The target was a bacterial addiction module toxin of the HicA family.

Target sequence: MKYGELTKKLRRLGIEFRRQARGSHEIWWDPKRKLYTVIPNHPGKEIKRKTLAGILRDFGLKEDDLGRL

Starting nanobody, numbered sequentially along its chain: EVQLVESGGGLVQPGGSLRLSCAASGFTVRYNAMAWFRQAPGKEREGVSGIRTTVPSTYYADSVKGRFTISSDNAKNTVYLQMNSLRPEDTAVYYCARNLSLQLEYYYDDYMEYWGKGTLVTVSS

Predicted structure:
């Protein structure tokens, strides 16, 4: 899954960009639950499976939850 | 509301010890990553130690390894920093912070949200 697809799906869940961090890393958050994650913005590249799993875990999501969006 | 309140700072002689406490409210320490930072006068804030309680894993800056120990008491929702063999160079305001993500390095302030007000540690003869 690439950055554009992931962030599009997360926005449908009410998860938003919050701020830029160092390098390509962006802070994204769910303002209702005050949960946060870090997403690397490398357009055109697949997000590493371990990184994607960490992003989903930070929000209490599973890959099946993204498949339905 | 998320709040972090540091305590346990004070004046201590070189070679002495202090234990800092960080009382958290508005979230549960057990399932989060927490860090201690410090800022000496005229210097940038630097990471000191971090803890991720569920794995558990800890991080220490090279300057404090072997002297400082981070721990948590999940029942009290509190993180501790035990500081031993204190040196004048350890003089700083010490801050507790919540790491934004479980996947982050503990020692970069870019990855922290919710900071305490700090507690002053002075190491002097």
């Amino acid at each position: 899954m690439k950055y554009g697809e992931l962030t599009k799906k997360l926005r449908r869940l009410g998860i938003e960009f919050r701020r830029q961090a160092r390098g390509s890393h962006e802070i994204w958050w769910d303002p209702k639950r005050k949960l946060y994650t870090v997403i690397p913005n490398h357009p055109g590249k697949e997000i590493k499976r371990k990184t994607l799993a960490g992003i989903l875990r930070d929000f209490g999501l599973k890959e099946d939850d993204l498949g339905r969006l | 509301e998320v709040q972090l309140v540091e305590s346990g700072g004070g004046l201590v002689q070189p070679g002495g010890s202090l234990r800092l406490s960080c009382a958290a409210s508005g979230f549960t320490v057990r399932y989060n990553a927490m860090a201690w930072f410090r800022q000496a006068p005229g210097k940038e804030r630097e990471g000191v130690s971090g803890i991720r309680t569920t794995v558990p894993s800890t991080y220490y800056a090279d300057s404090v390894k072997g002297r400082f120990t981070i721990s948590s008491d999940n029942a009290k929702n509190t993180v501790y920093l035990q500081m031993n063999s204190l040196r004048p160079e350890d003089t700083a305001v010490y801050y507790c912070a919540r790491n934004l993500s479980l996947q982050l390095e503990y020692y970069y302030d870019d990855y922290m949200e919710y900071w305490g007000k700090g507690t002053l540690v002075t190491v002097s003869s």

All structures and binding outcomes described here were computed rather than measured.

## Mutant 1: positions 100 and 101

When introduced into the starting binder, the first reference, p.Leu100Tyr + p.Ser101Arg was predicted to impair binding. In the binder's CDR3 loop, Leu100 had rested against target Ile27 and Tyr36, and Ser101 had hydrogen-bonded to target Asp58. The mutant could not be placed reliably on the target. Either larger side chain may have crowded the site.

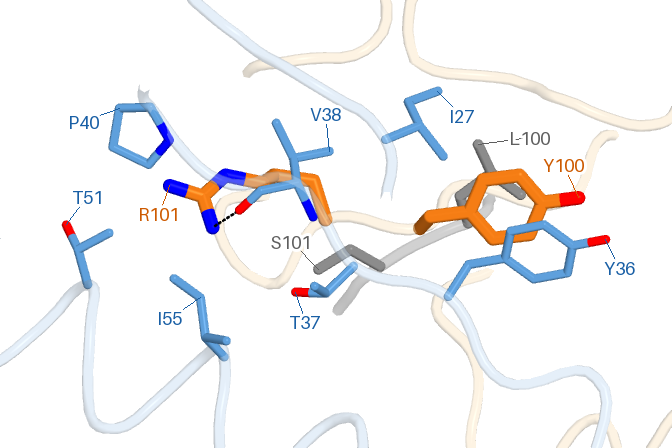
Binder p.Leu100Tyr + p.Ser101Arg near target Ile27, Tyr36 and Val38, with old side chains gray, new ones orange and target residues blue. In every panel, a dashed line is a polar contact in that particular model; the description keeps to bonds found in a majority of the models.

## Mutant 2: positions 101 and 102

When the binder took on p.Ser101Asn + p.Leu102Ala, its predicted engagement was impaired. Both original residues had hydrogen-bonded to target Asp58, Leu102 through its backbone. No dependable binding geometry emerged, and the effect of the longer amide could not be separated from that of trimming the leucine.

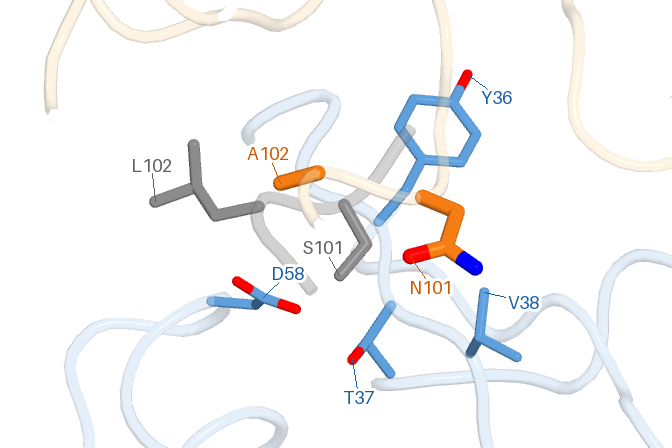
Binder p.Ser101Asn + p.Leu102Ala near target Val38 and Asp58.

## Mutant 3: positions 55 and 99

The modelled interaction of the p.Val55Pro + p.Asn99Ser mutant gained strength, making it the new reference. In CDR2, Pro55 lay against target Arg57, where valine had made no lasting contact; position 99 had no steady partner before or after. Binder Leu102 also gained packing with target Arg57, and binder Tyr106 with target Val38. Meanwhile, binder Glu113 lost its salt bridges to target Arg18 and Arg19, and binder Met112 its backbone bond to the latter. The new packing may have outweighed these losses, though neither substitution could be credited alone.

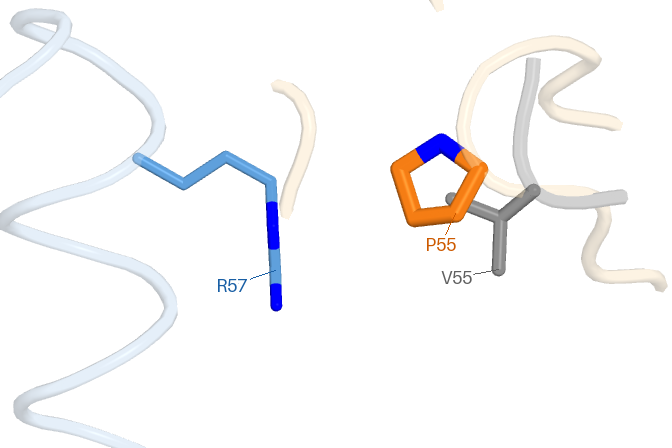
Binder p.Val55Pro beside target Arg57, with the old binder superimposed on the new pose.

## Mutant 4: position 101

The substitution p.Ser101Thr was expected to improve binding and was carried forward. Threonine kept the hydrogen bond to target Asp58 and added packing against target Val38, although binder Tyr111 lost contact with target His25. A hydroxyl paired with a methyl group plausibly suited a site bordered by a carboxylate and a hydrophobic side chain.

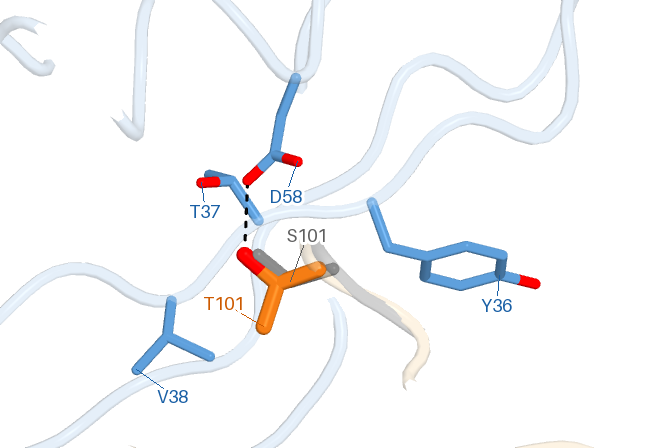
Binder p.Ser101Thr near target Val38 and Asp58.

## Mutant 5: positions 106 and 110

For p.Tyr106Ile + p.Asp110Ser, the computed consequence was worse binding. Binder Tyr106 had spanned target His25 and Val38, whereas isoleucine reached only the valine. Binder Asp110 had made a backbone hydrogen bond to target Arg19, whereas serine merely grazed target Arg19 and Arg22. Losing the ring, the negative charge or both apparently cost more than binder Tyr111 recovered by bonding again to target His25.

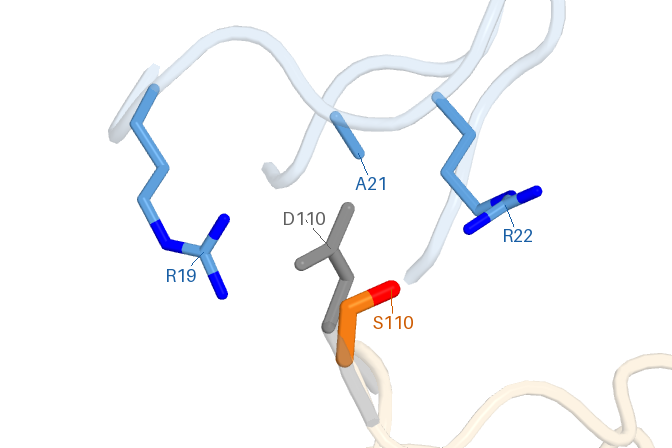
Binder p.Asp110Ser near target Arg19, Ala21 and Arg22.

## Mutant 6: position 55

Adding p.Pro55Asp made essentially no difference to predicted binding, and the reference kept proline. Aspartate gave up the packing against target Arg57 and formed no stable salt bridge, despite its complementary charge. Binder Arg52 came to rest against that arginine, perhaps compensating.

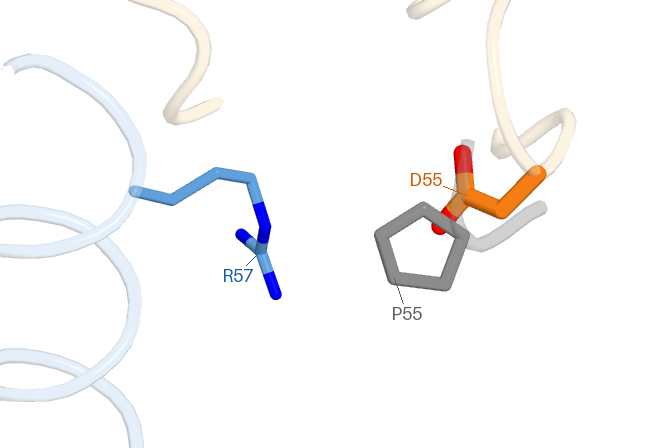
Binder p.Pro55Asp beside target Arg57.

## Mutant 7: position 101

When introduced into the reference, p.Thr101Tyr severely impaired predicted binding. Threonine had fitted against target Val38 while bonding to target Asp58; with tyrosine, no reliable complex was obtained. Tyrosine also has a hydroxyl, but carries it at the far end of a ring that was probably too large for this space.

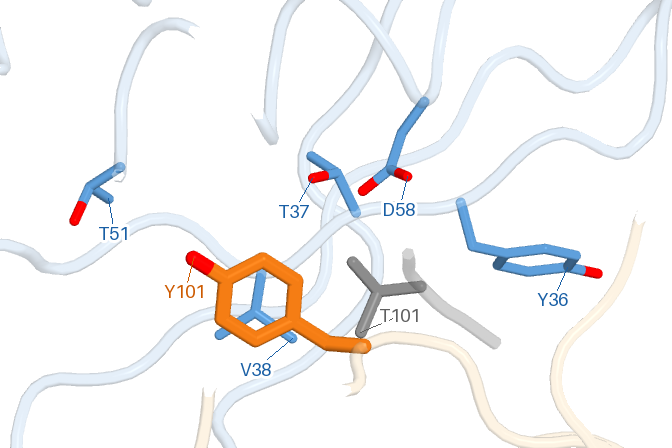
Binder p.Thr101Tyr near target Tyr36, Val38 and Asp58.

## Mutant 8: positions 101 and 106

When the binder took on p.Thr101Asp + p.Tyr106His, its modelled engagement was greatly impaired. Its placement became uncertain, so no new contacts could be assigned. Aspartate would have put a negative charge beside target Asp58, threonine's hydrogen-bond partner, while histidine offered less hydrophobic surface to target His25 and Val38. Either could have contributed.

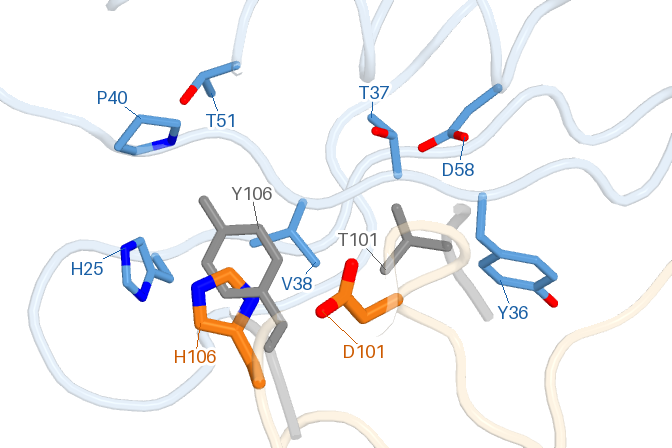
Binder p.Thr101Asp + p.Tyr106His near target His25, Val38 and Asp58.

## Mutant 9: positions 103 and 108

The predicted interaction of the p.Gln103Val + p.Tyr108Asp mutant lost much strength against the reference. Binder Gln103 had hydrogen-bonded to target Thr37 and the Val38 backbone while lying against target Gly54, and binder Tyr108 had leaned on target Arg22. The mutant found no well-defined orientation, possibly because valine lacked the bonding amide, because aspartate lacked the ring, or both.

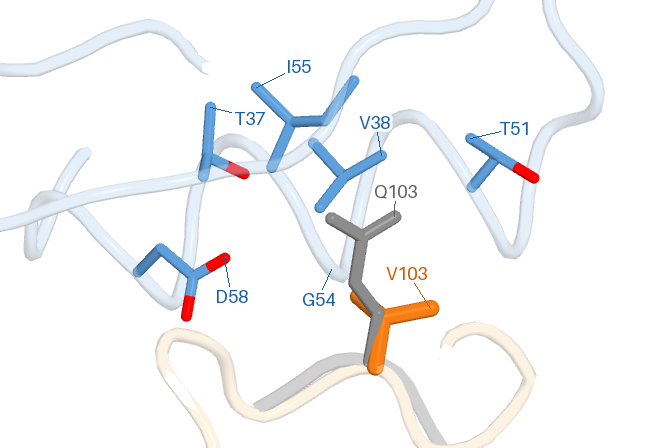
Binder p.Gln103Val near target Thr37, Val38 and Gly54, with the mutant superimposed on the reference pose.

## Mutant 10: positions 57 and 107

The pair p.Ser57Ala + p.Tyr107Asn was expected to improve binding, and this mutant became the reference. Neither binder position, 57 in CDR2 or 107 in CDR3, touched the target consistently before or after, so the contacts did not explain the gain.

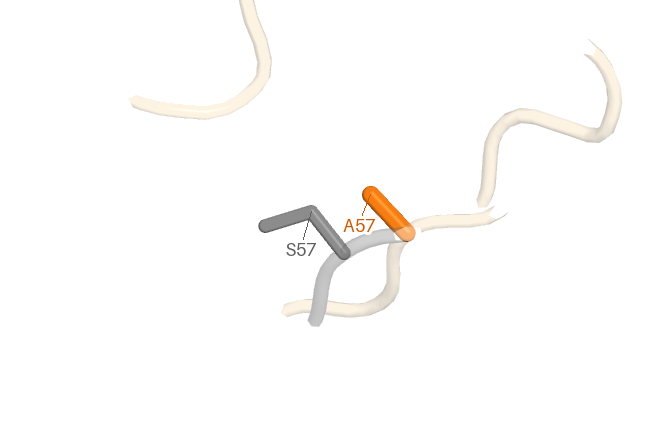
Binder p.Ser57Ala, with no target residue close enough to be drawn.

## Mutant 11: position 110

For p.Asp110Trp, the computed consequence was far worse binding. Tryptophan retained the backbone hydrogen bond to target Arg19 and the packing against target Arg22, but lost aspartate's bond to the Arg22 backbone. A small acidic side chain presumably matched this arginine-rich patch better than a bulky neutral indole.

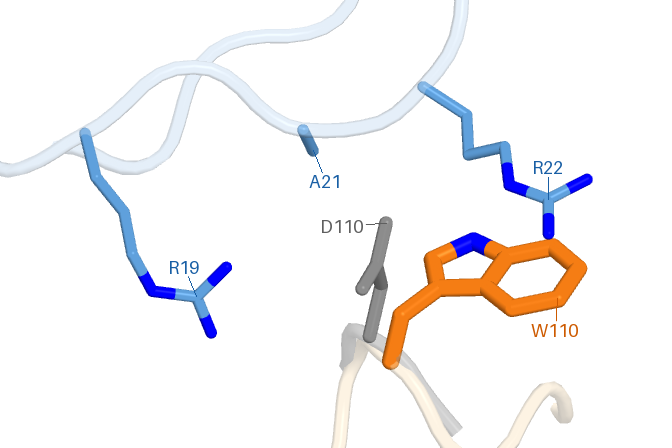
Binder p.Asp110Trp near target Arg19, Ala21 and Arg22.

## Mutant 12: position 111

Adding p.Tyr111Val left predicted binding about the same, and the substitution was not retained. Tyrosine had covered target Ala21, Ile27 and Val38, whereas valine reached only Val38. Binder Gln103 also lost a hydrogen bond to target Asp58. A smaller hydrophobic contact seemed sufficient at position 111 in this background.

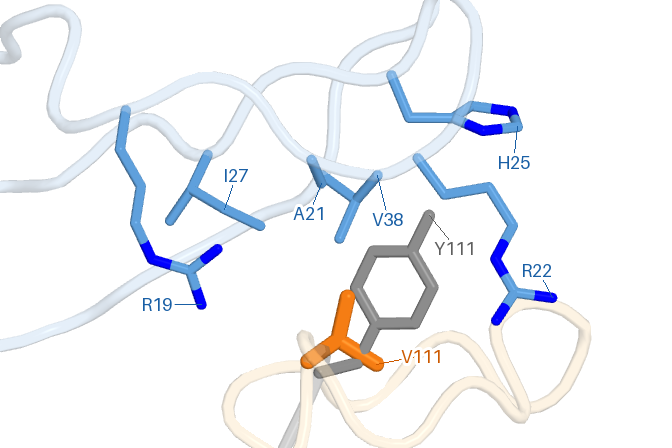
Binder p.Tyr111Val near target Ala21, Ile27 and Val38.

## Mutant 13: position 112

When introduced into the binder, p.Met112Val improved predicted binding and gave the new reference. Neither side chain made steady target contact, but the binder shifted on the target. Binder Arg52 escaped a like-charge encounter with target Arg57, hydrogen-bonded to the backbones of target Arg57 and Asp58, and settled against target Leu35. Binder Thr101 lost its packing with target Val38, and binder Gln103 its bond to target Asp58. The benefit was probably indirect, arising from the repositioning.

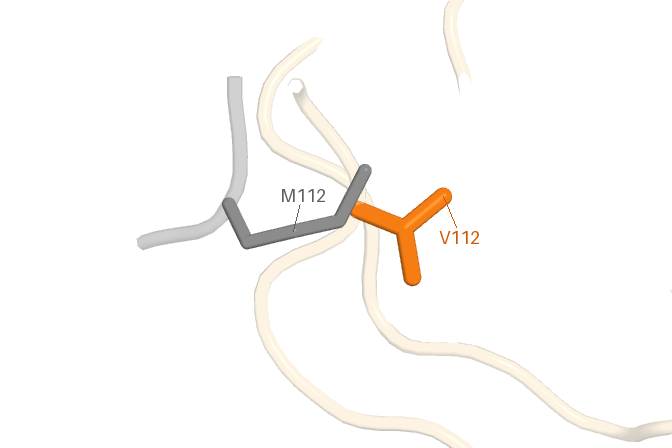
Binder p.Met112Val, with no target residue near enough to be shown.

## Mutant 14: position 101

When the binder took on p.Thr101Ile, its predicted engagement was impaired. Isoleucine pressed against target Tyr36, Thr37 and Asp58 but could not supply threonine's hydrogen bond to that aspartate. Binder Gln103 gained a backbone bond to it, while binder Leu100 and Tyr111 lost packing with target Ile27 and His25, respectively. Since threonine and isoleucine are both beta-branched, the missing hydroxyl or the extra bulk was the likely cause.

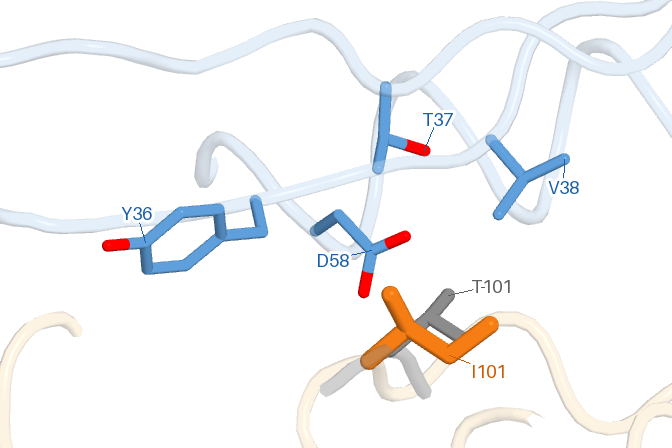
Binder p.Thr101Ile near target Tyr36, Thr37 and Asp58.

## Mutant 15: positions 59 and 101

The modelled interaction of the p.Tyr59Phe + p.Thr101Ile mutant lost a great deal of strength against the reference. Binder Ile101 made the same contacts as in the preceding mutant, and Phe59 in CDR2 still lay against target Arg57. Target Lys50 gained a salt bridge to binder Asp62 but lost packing with binder Tyr106. Binder Leu100 again left target Ile27, and binder Tyr111 lost its hydrogen bond to target His25. The steeper decline than with isoleucine alone suggested that the Tyr59 hydroxyl mattered in this background, although its own contacts did not show why.

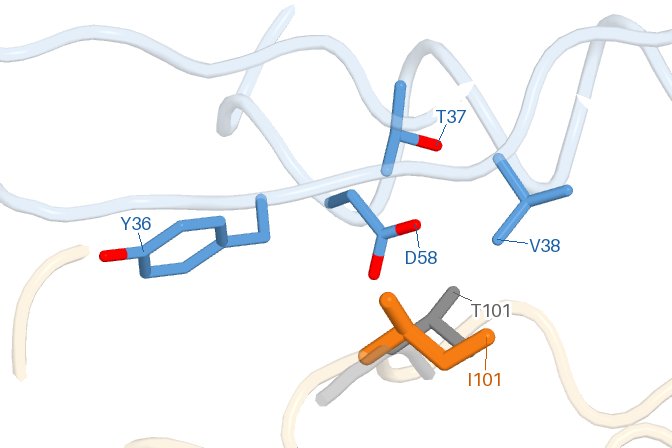
The p.Thr101Ile substitution of this double mutant near target Tyr36, Thr37 and Asp58.

## Mutant 16: positions 57 and 101

The double reversion p.Ala57Ser + p.Thr101Ser was expected to weaken binding sharply. Binder Ser101 still bonded to target Asp58, and binder position 57 only brushed target Arg57 in either form. The losses lay elsewhere: binder Arg52 released the backbones of target Arg57 and Asp58, and binder Leu102 no longer rested on target Arg57. A new bond from binder Asp110 to target His25 apparently did not compensate. One or both serines may have altered how the loops were seated.

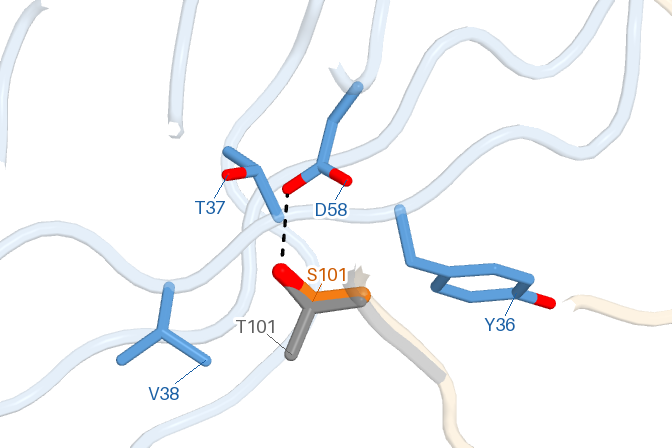
Binder p.Thr101Ser near target Val38 and Asp58.

## Mutant 17: positions 100 and 103

For p.Leu100Met + p.Gln103Lys, the computed consequence was much worse binding. Methionine preserved the contacts with target Ile27 and Tyr36. Lysine kept the bond to the target Val38 backbone and lay along Thr51, Gly54 and Ile55 of the target helix, but lost the bond to target Thr37. Binder Tyr106 also lost its bond to target Thr51, while binder Arg52 gained packing with target Asp58 and binder Asp62 a salt bridge to target Lys50. A charge between strand and helix may have been costly, though a contribution from methionine could not be excluded.

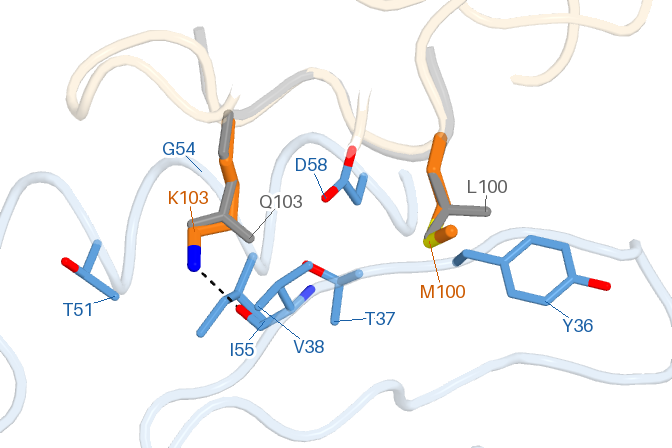
Binder p.Leu100Met + p.Gln103Lys near target Tyr36, Thr37, Val38 and Gly54.

## The resulting design

The best design was mutant 13, which carried p.Val55Pro + p.Ser57Ala + p.Asn99Ser + p.Ser101Thr + p.Tyr107Asn + p.Met112Val. It was predicted to bind far better than the starting nanobody, and its interface was modelled with confidence.

Final sequence: EVQLVESGGGLVQPGGSLRLSCAASGFTVRYNAMAWFRQAPGKEREGVSGIRTTPPATYYADSVKGRFTISSDNAKNTVYLQMNSLRPEDTAVYYCARSLTLQLEYNYDDYVEYWGKGTLVTVSS

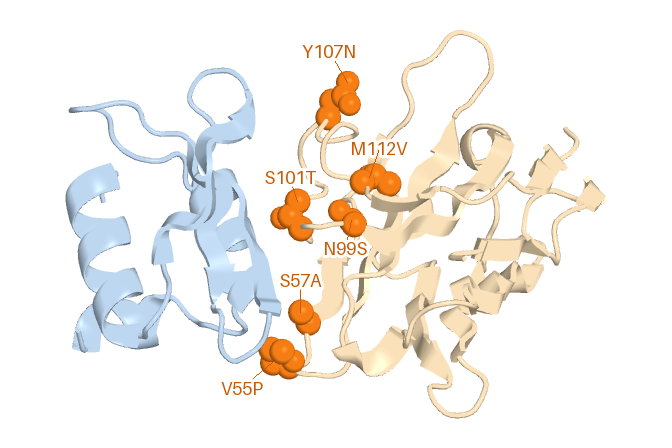
The whole final complex, with the target pale blue, the binder pale orange and side chains that differ from the start as orange spheres.

The predictions favored an interface centred on binder residues 100 to 103: leucine against target Ile27 and Tyr36, threonine's compact, hydroxyl-bearing side chain at target Asp58, leucine against target Arg57, and a neutral glutamine amide bonding to target Thr37 and Val38. Of these positions, only 101 was varied alone. Around this core, they favored aspartate at binder position 110 facing target Arg22, and retained binder tyrosines at 106, against target Lys50 and Thr51, and at 108 and 111, against target His25 and Val38, although 111 had tolerated valine. From CDR2, Arg52, Pro55 and Tyr59 engaged the patch around target Leu35 and Arg57. Positions without steady contacts also mattered, as binder Val112 showed.

The predictions disfavored bulk at binder position 101 and tryptophan at 110. On the less direct evidence of double mutants, they also argued against a charge at 101 and against replacing Gln103 or the tyrosines at 59, 106 and 108.